# Designing a minibinder against a HipA N-terminal domain

This site on a bacterial HipA N-terminal subdomain 1 domain-containing protein mixes aromatic and aliphatic side chains with lysines. A binder must cover greasy surface without burying charges unpaired.

Target sequence: MKQAGIFVNDVFCGILTEDEEGFHFAYDKSYLERKDAAPVSPTMPLTQRQYDKEMMFPVFDGLIPEGWLLDIASSSWKINPRDRMSLLMACCKDCIGNISVKPMSHE

Starting binder, a helical protein of 90 residues: GLEKRADELMDLLDEYFEENIKEEGLDGDPKVRKEAEEVREETRKIILKAIRKEAKKRGVSEDEAFRIREPQLLHLVRINANMVVVHALQ

A model of the two together, with the target as the first chain:
Amino acid sequence: MKQAGIFVNDVFCGILTEDEEGFHFAYDKSYLERKDAAPVSPTMPLTQRQYDKEMMFPVFDGLIPEGWLLDIASSSWKINPRDRMSLLMACCKDCIGNISVKPMSHE
Amino acid sequence: GLEKRADELMDLLDEYFEENIKEEGLDGDPKVRKEAEEVREETRKIILKAIRKEAKKRGVSEDEAFRIREPQLLHLVRINANMVVVHALQ
């Protein structure tokens, strides 16, 4: 199981989880109570329910570099390019845009 | 030249590293700082090799190849500064 914190405009927004059943995203309850809360995507409106998909959510997958940079970064750190969760956590802490990703590591 | 530009990127990598280790409370850990220096040197080598290869492939100067790839190189230094901390937290 791998987990990442998702931040919108530097505000903690929710948790993205990868497990044996796929990918899961839930907005944080405190985030949902904010008057200025923005959804991560128009296709994932603010709600208390958990989103579940077999594949990485497109809004997060689209943050991962492609091409030249992906080749250099993935080979430098020996990350399988198909491991989208690991690439997201490695590559997207300080992405340009309003969404950023912080790994939630546990020993 | 290219080596000067790479050194400027390493200064930036150092800035991101210091921010990241402070954020995670690792700024007193000598093992983390040793890894950061190793990653810094490897990153510099990777950048020089990649840009020289790019210049040859495109038939342009190293300065022009650097300008073409500079946004991606800026992202690479952020990635590598982050990965030092990610490894330390594992």

All structures and effects described here come from computation, not from experiment. Each variant is compared with the parent sequence, the best design so far, and mutations use binder numbering.

## 1. R69F

R69F is predicted to be tolerated. In helix 3, the phenyl ring lies against target Trp68 as the arginine does, suggesting that this contact needs no positive charge. Without a gain, the parent stays.

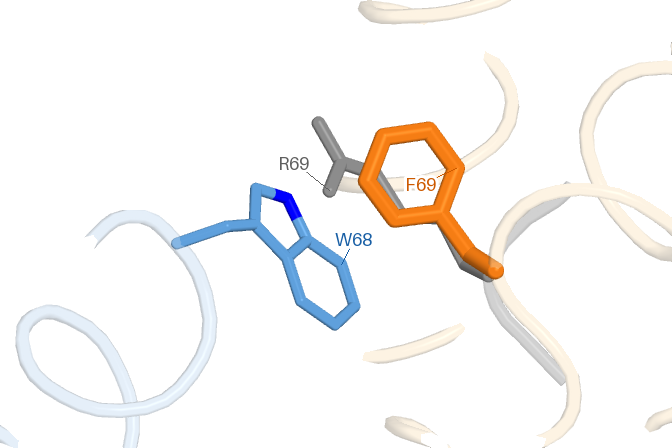
R69F beside target Trp68, with the old side chain gray, the new one orange and target residues blue. In every panel, a dashed line is a polar contact in that particular model; the text goes by what most predictions agree on, which may be fewer bonds.

## 2. I51F+R69Y+R78L+N80T

I51F+R69Y+R78L+N80T is predicted to bind much more weakly. In the parent, binder Ile51 and Arg69 touch target Trp68, binder Arg78 pairs with target Asp94, and binder Asn80 hydrogen-bonds to target Trp77. The variant cannot be placed reliably, and no single mutation can be blamed.

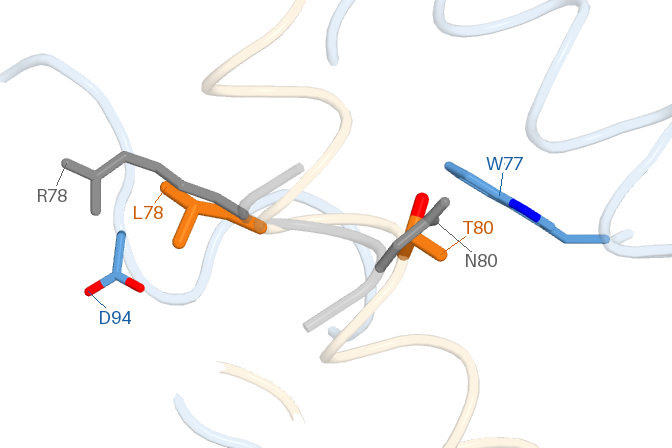
N80T and R78L with target Trp77 and Asp94.

## 3. A50G+L73R

A50G+L73R is computed to be strongly unfavorable, with no dependable binding geometry. Binder Ala50 and Leu73 meet target Trp68 from helices 2 and 3. Glycine may loosen its helix, and arginine may bring charge into a nonpolar contact.

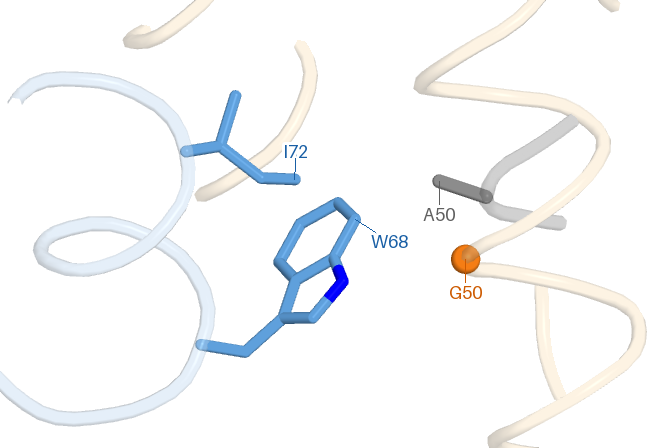
A50G near target Trp68 and Ile72.

## 4. H87V

H87V is predicted to be neutral and is not kept. Late in helix 3, the histidine touches target Trp77, whereas valine touches target Ile79. Binder Glu38 gains a salt bridge to target Lys78 while binder His75 loses a hydrogen bond, so gains and losses may cancel.

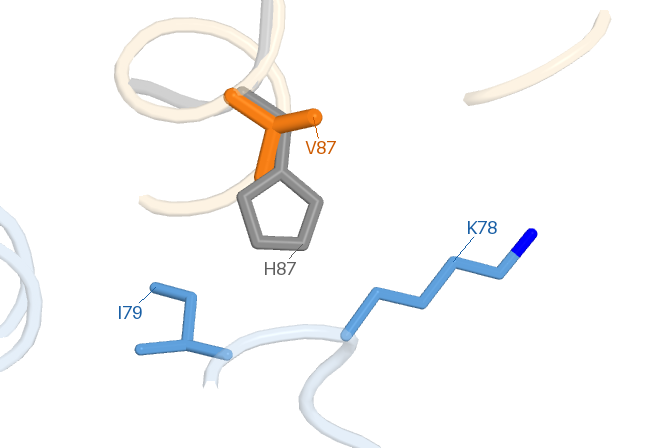
H87V with target Lys78 and Ile79, the old binder laid onto the new pose.

## 5. E23D+I51L+I79Q+L89S

E23D+I51L+I79Q+L89S is predicted to be severely damaging, and its placement is uncertain. It shortens the acid that pairs with target Lys93 and Lys102, reshapes a contact with target Trp68, and puts polar groups in place of binder Ile79 and Leu89. Since Ile79 rests on target Leu69 and Cys91, glutamine is a plausible but unproven culprit.

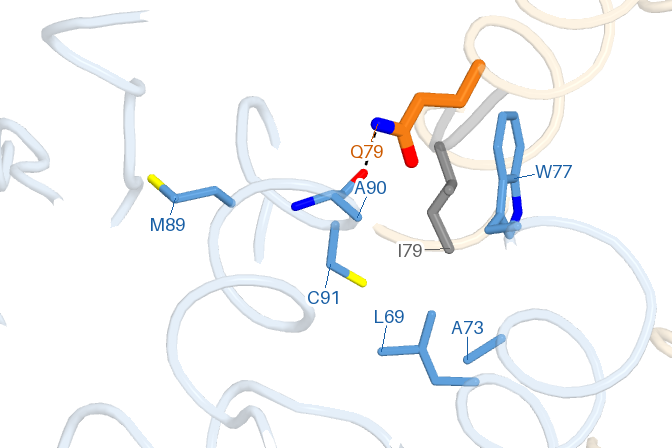
I79Q among target Leu69, Ala73, Trp77, Met89, Ala90 and Cys91.

## 6. E24D

E24D is predicted to leave binding about the same. Binder Glu24, in helix 1, has no steady partner, while aspartate forms a salt bridge with target Lys93. Binder His75 and Asn82 lose hydrogen bonds to the target backbone, perhaps offsetting it. The parent stands.

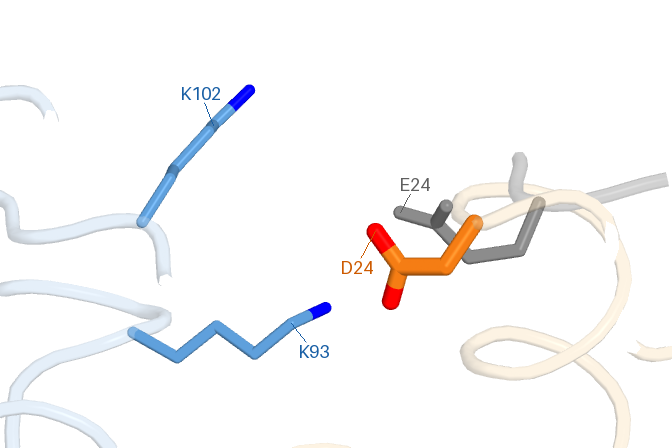
E24D near target Lys93 and Lys102.

## 7. E54D

E54D is computed to be neutral and is not adopted. The helix 2 glutamate only grazes target Trp68, and the shorter aspartate has no steady contact, so there appears to be little to lose.

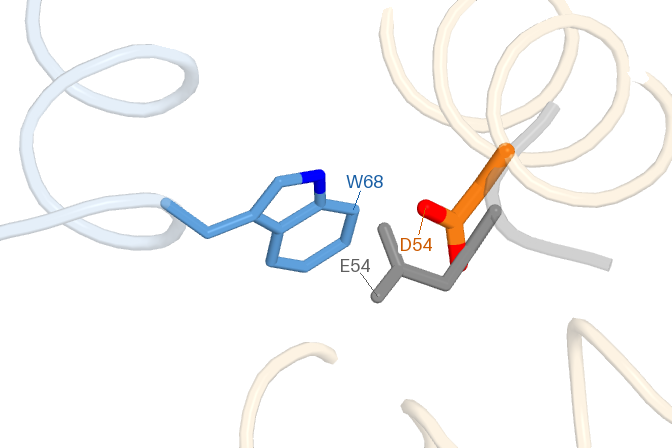
E54D near target Trp68.

## 8. I79T+Q90L

I79T+Q90L is predicted to be tolerated, though it does not displace the parent. Threonine keeps isoleucine's contact with target Cys91 and trades target Leu69 for Trp77, possibly because it retains a branched shape and a methyl group. The terminal leucine merely brushes the target. Binder Arg78 loses its salt bridge to target Asp94, so that pairing seems dispensable.

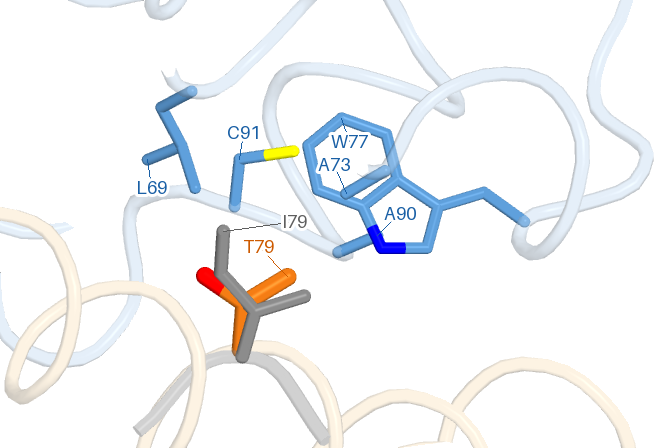
I79T among target Leu69, Ala73, Trp77, Ala90 and Cys91.

## 9. I79G

I79G is predicted to bind more weakly, and no reliable pose emerges. Glycine removes the side chain lying against target Leu69 and Cys91, probably leaving a cavity and making helix 3 more flexible.

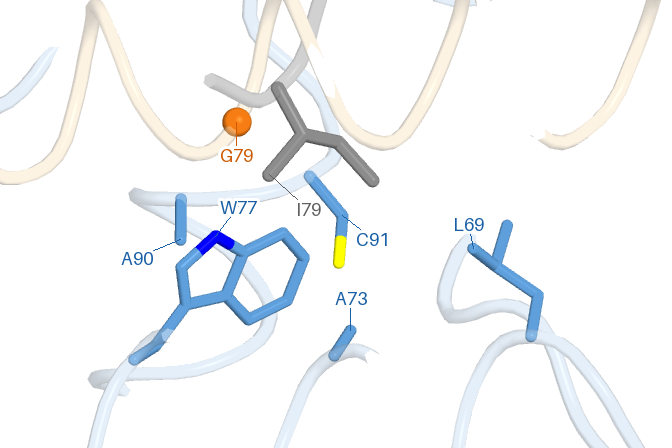
I79G among target Leu69, Ala73, Trp77, Ala90 and Cys91.

## 10. R69A+R78K+I79E+M83W

R69A+R78K+I79E+M83W is computed to be highly unfavorable, leaving the complex poorly defined. These helix 3 mutations trim a contact with target Trp68, alter the partner of target Asp94, put an acid by target Leu69 and Cys91, and add bulk by target Trp77 and Ala90. Buried charge or crowding could each be responsible.

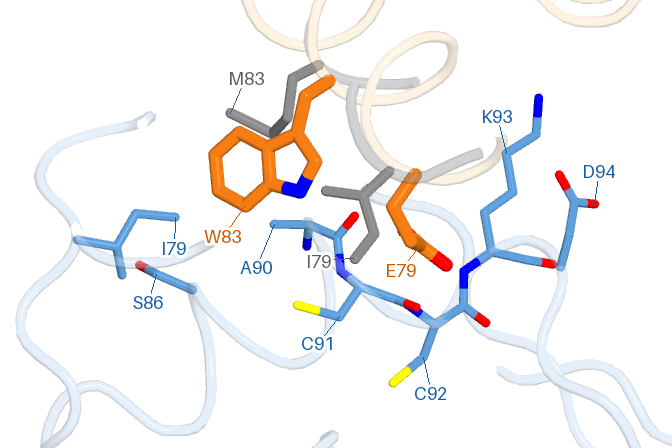
I79E and M83W near target Ile79, Ser86 and Ala90 through Asp94, the variant laid onto the earlier design's pose.

## 11. L73F

L73F is predicted to be damaging, with no trustworthy model of the complex. Binder Leu73 sits against target Trp68. Phenylalanine is also hydrophobic, so the likely problem is the size or shape of its rigid ring.

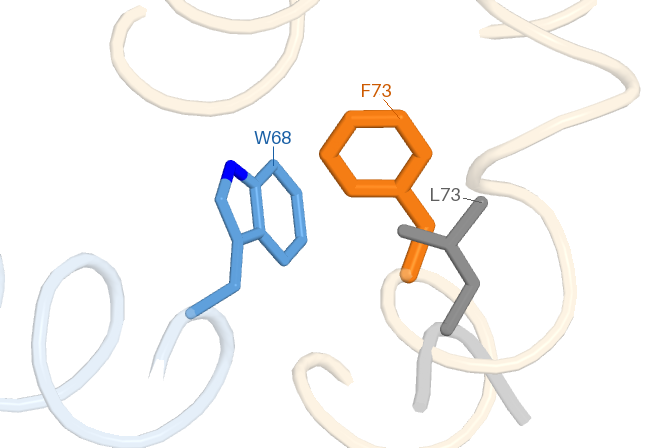
L73F beside target Trp68.

## 12. E24Y+N80M

E24Y+N80M is predicted to bind much more tightly and becomes the parent sequence. Tyrosine replaces an unengaged glutamate and lies against target Lys93 and Pro103. Methionine gives up asparagine's hydrogen bond to target Trp77 and contacts target Ile79. Binder Glu35 and Glu38 also gain salt bridges to target Lys78. Added nonpolar contact and charge pairing plausibly explain the gain, but neither mutation is tested alone.

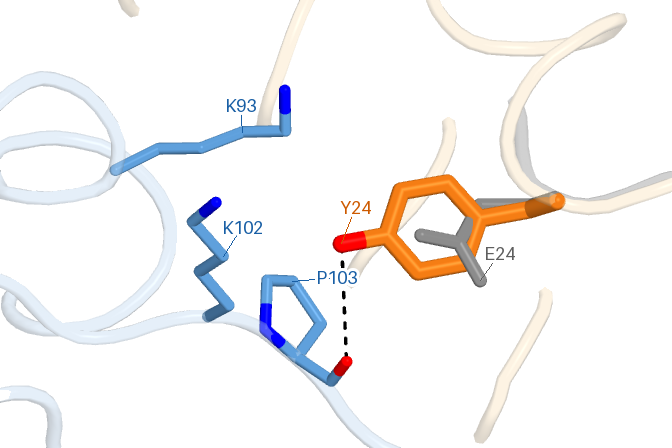
E24Y with target Lys93, Lys102 and Pro103, the old binder laid onto the new pose.

## 13. H75R

H75R is computed to be unfavorable. In helix 3, arginine retains histidine's contact with target Leu69, reaches target Pro65 and hydrogen-bonds to the backbone of target Cys91. However, binder Glu35 and Glu38 lose target Lys78, suggesting that the local gain disturbs the fit elsewhere.

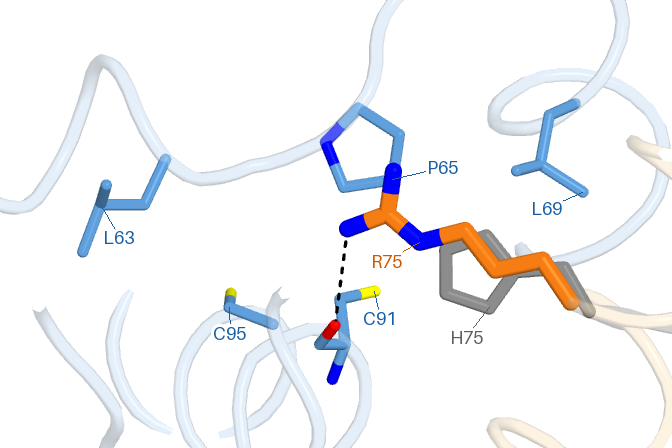
H75R among target Leu63, Pro65, Leu69, Cys91 and Cys95.

## 14. A6V+V39T+K53E+N82Q

A6V+V39T+K53E+N82Q is predicted to be advantageous and is carried forward. Binder positions 6 and 53 have no steady target contact before or after, and threonine touches target Lys78 as valine does. Glutamine stays against target Ala90 and Lys93 but lacks asparagine's hydrogen bond to the Ala90 backbone. The contacts offer no clear explanation.

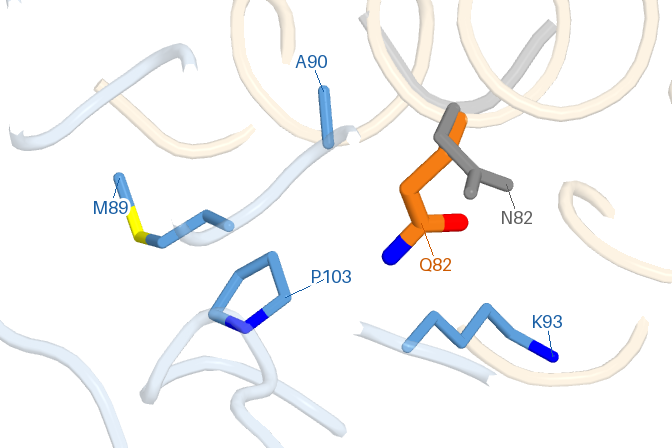
N82Q near target Met89, Ala90, Lys93 and Pro103.

## 15. F17I

F17I is computed to be favorable and joins the parent sequence. Neither side chain at this helix 1 position steadily contacts the target. Yet binder Glu38 now touches target Trp77, and binder Glu42 hydrogen-bonds to that residue's side chain and backbone. Repacking within the binder may seat helix 2 better.

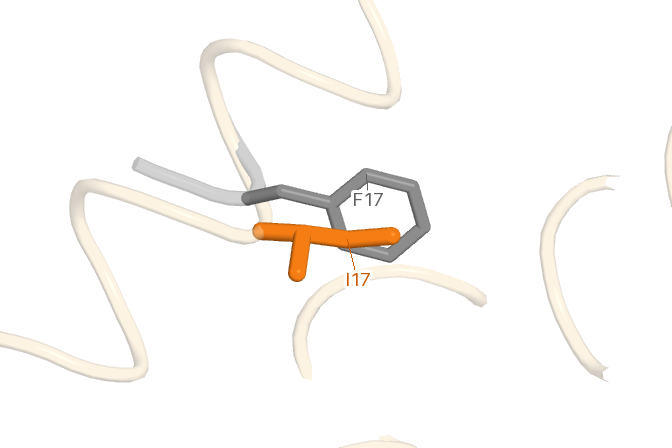
F17I, with no target residue close enough to be drawn.

## 16. H75R

On the updated parent, H75R is predicted to bind more weakly. Arginine again adds target Pro65 to the contact with Leu69, and binder Glu35 and Glu38 again lose their salt bridges to target Lys78. The repetition supports the inference that arginine here shifts the binder at helix 2's expense.

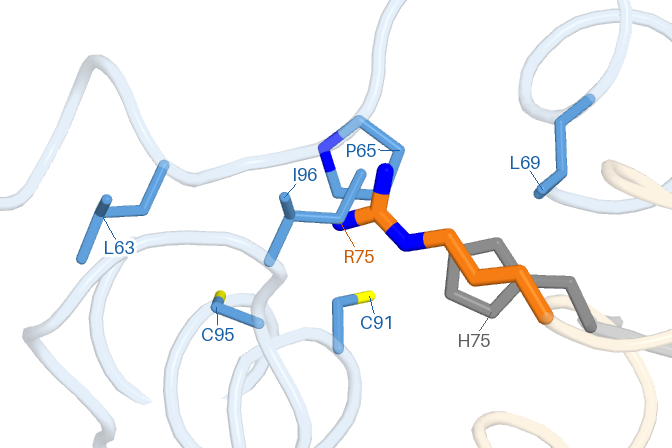
H75R among target Leu63, Pro65, Leu69, Cys91, Cys95 and Ile96.

## 17. E23D+E42A+I46W+A50F

E23D+E42A+I46W+A50F is predicted to be very damaging. Aspartate loses glutamate's salt bridge to target Lys93, and alanine forfeits the hydrogen bonds to target Trp77. Tryptophan keeps isoleucine's contact with target Ile72 and hydrogen-bonds to target Ser75, but phenylalanine loses Ala50's contacts with target Trp68 and Ile72. The large rings may push helix 2 away, though the effects cannot be separated.

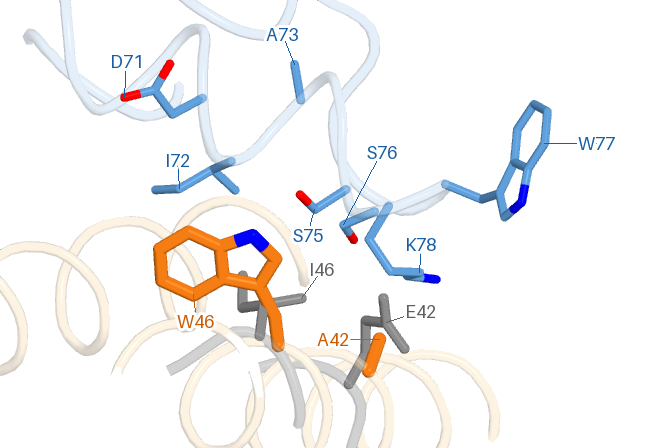
I46W and E42A beside target Asp71 through Ala73 and Ser75 through Lys78.

## The resulting design

The best design is variant 15, carrying A6V+F17I+E24Y+V39T+K53E+N80M+N82Q. It is predicted to bind much more tightly than the start, with a confidently modelled interface.

Final sequence: GLEKRVDELMDLLDEYIEENIKEYGLDGDPKVRKEAEETREETRKIILKAIREEAKKRGVSEDEAFRIREPQLLHLVRIMAQMVVVHALQ

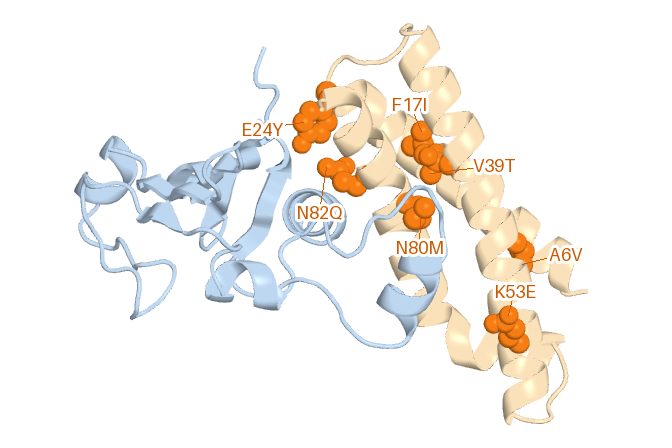
The final complex, with the target pale blue, the binder pale orange and side chains that differ from the start as orange spheres.

## What this target wants

The predictions favor a close nonpolar fit around target Trp68, Leu69, Ile72 and Cys91, supplied by binder Ile46, Ala50, Leu73, Leu76 and Ile79. Position 73 prefers leucine to phenylalanine. Position 79 appears to need a compact, branched side chain, while position 69 accepts arginine or phenylalanine.

Around this core, they favor binder Tyr24 on target Pro103 together with binder Met80 on target Ile79, with binder Met83 and Val86 covering target Ala90. Glutamates suit the polar edge: binder Glu23 for target Lys93, Glu35 and Glu38 for target Lys78, and Glu42 for target Trp77. Isoleucine is preferred to phenylalanine at binder position 17, despite making no steady target contact.

The predictions argue against Phe73, Arg75 and Gly79 in the binder. Glutamine or glutamate at 79, arginine at 73, aspartate at 23, glycine at 50 and large rings at 46 and 50 also merit caution, although these appear only alongside other mutations.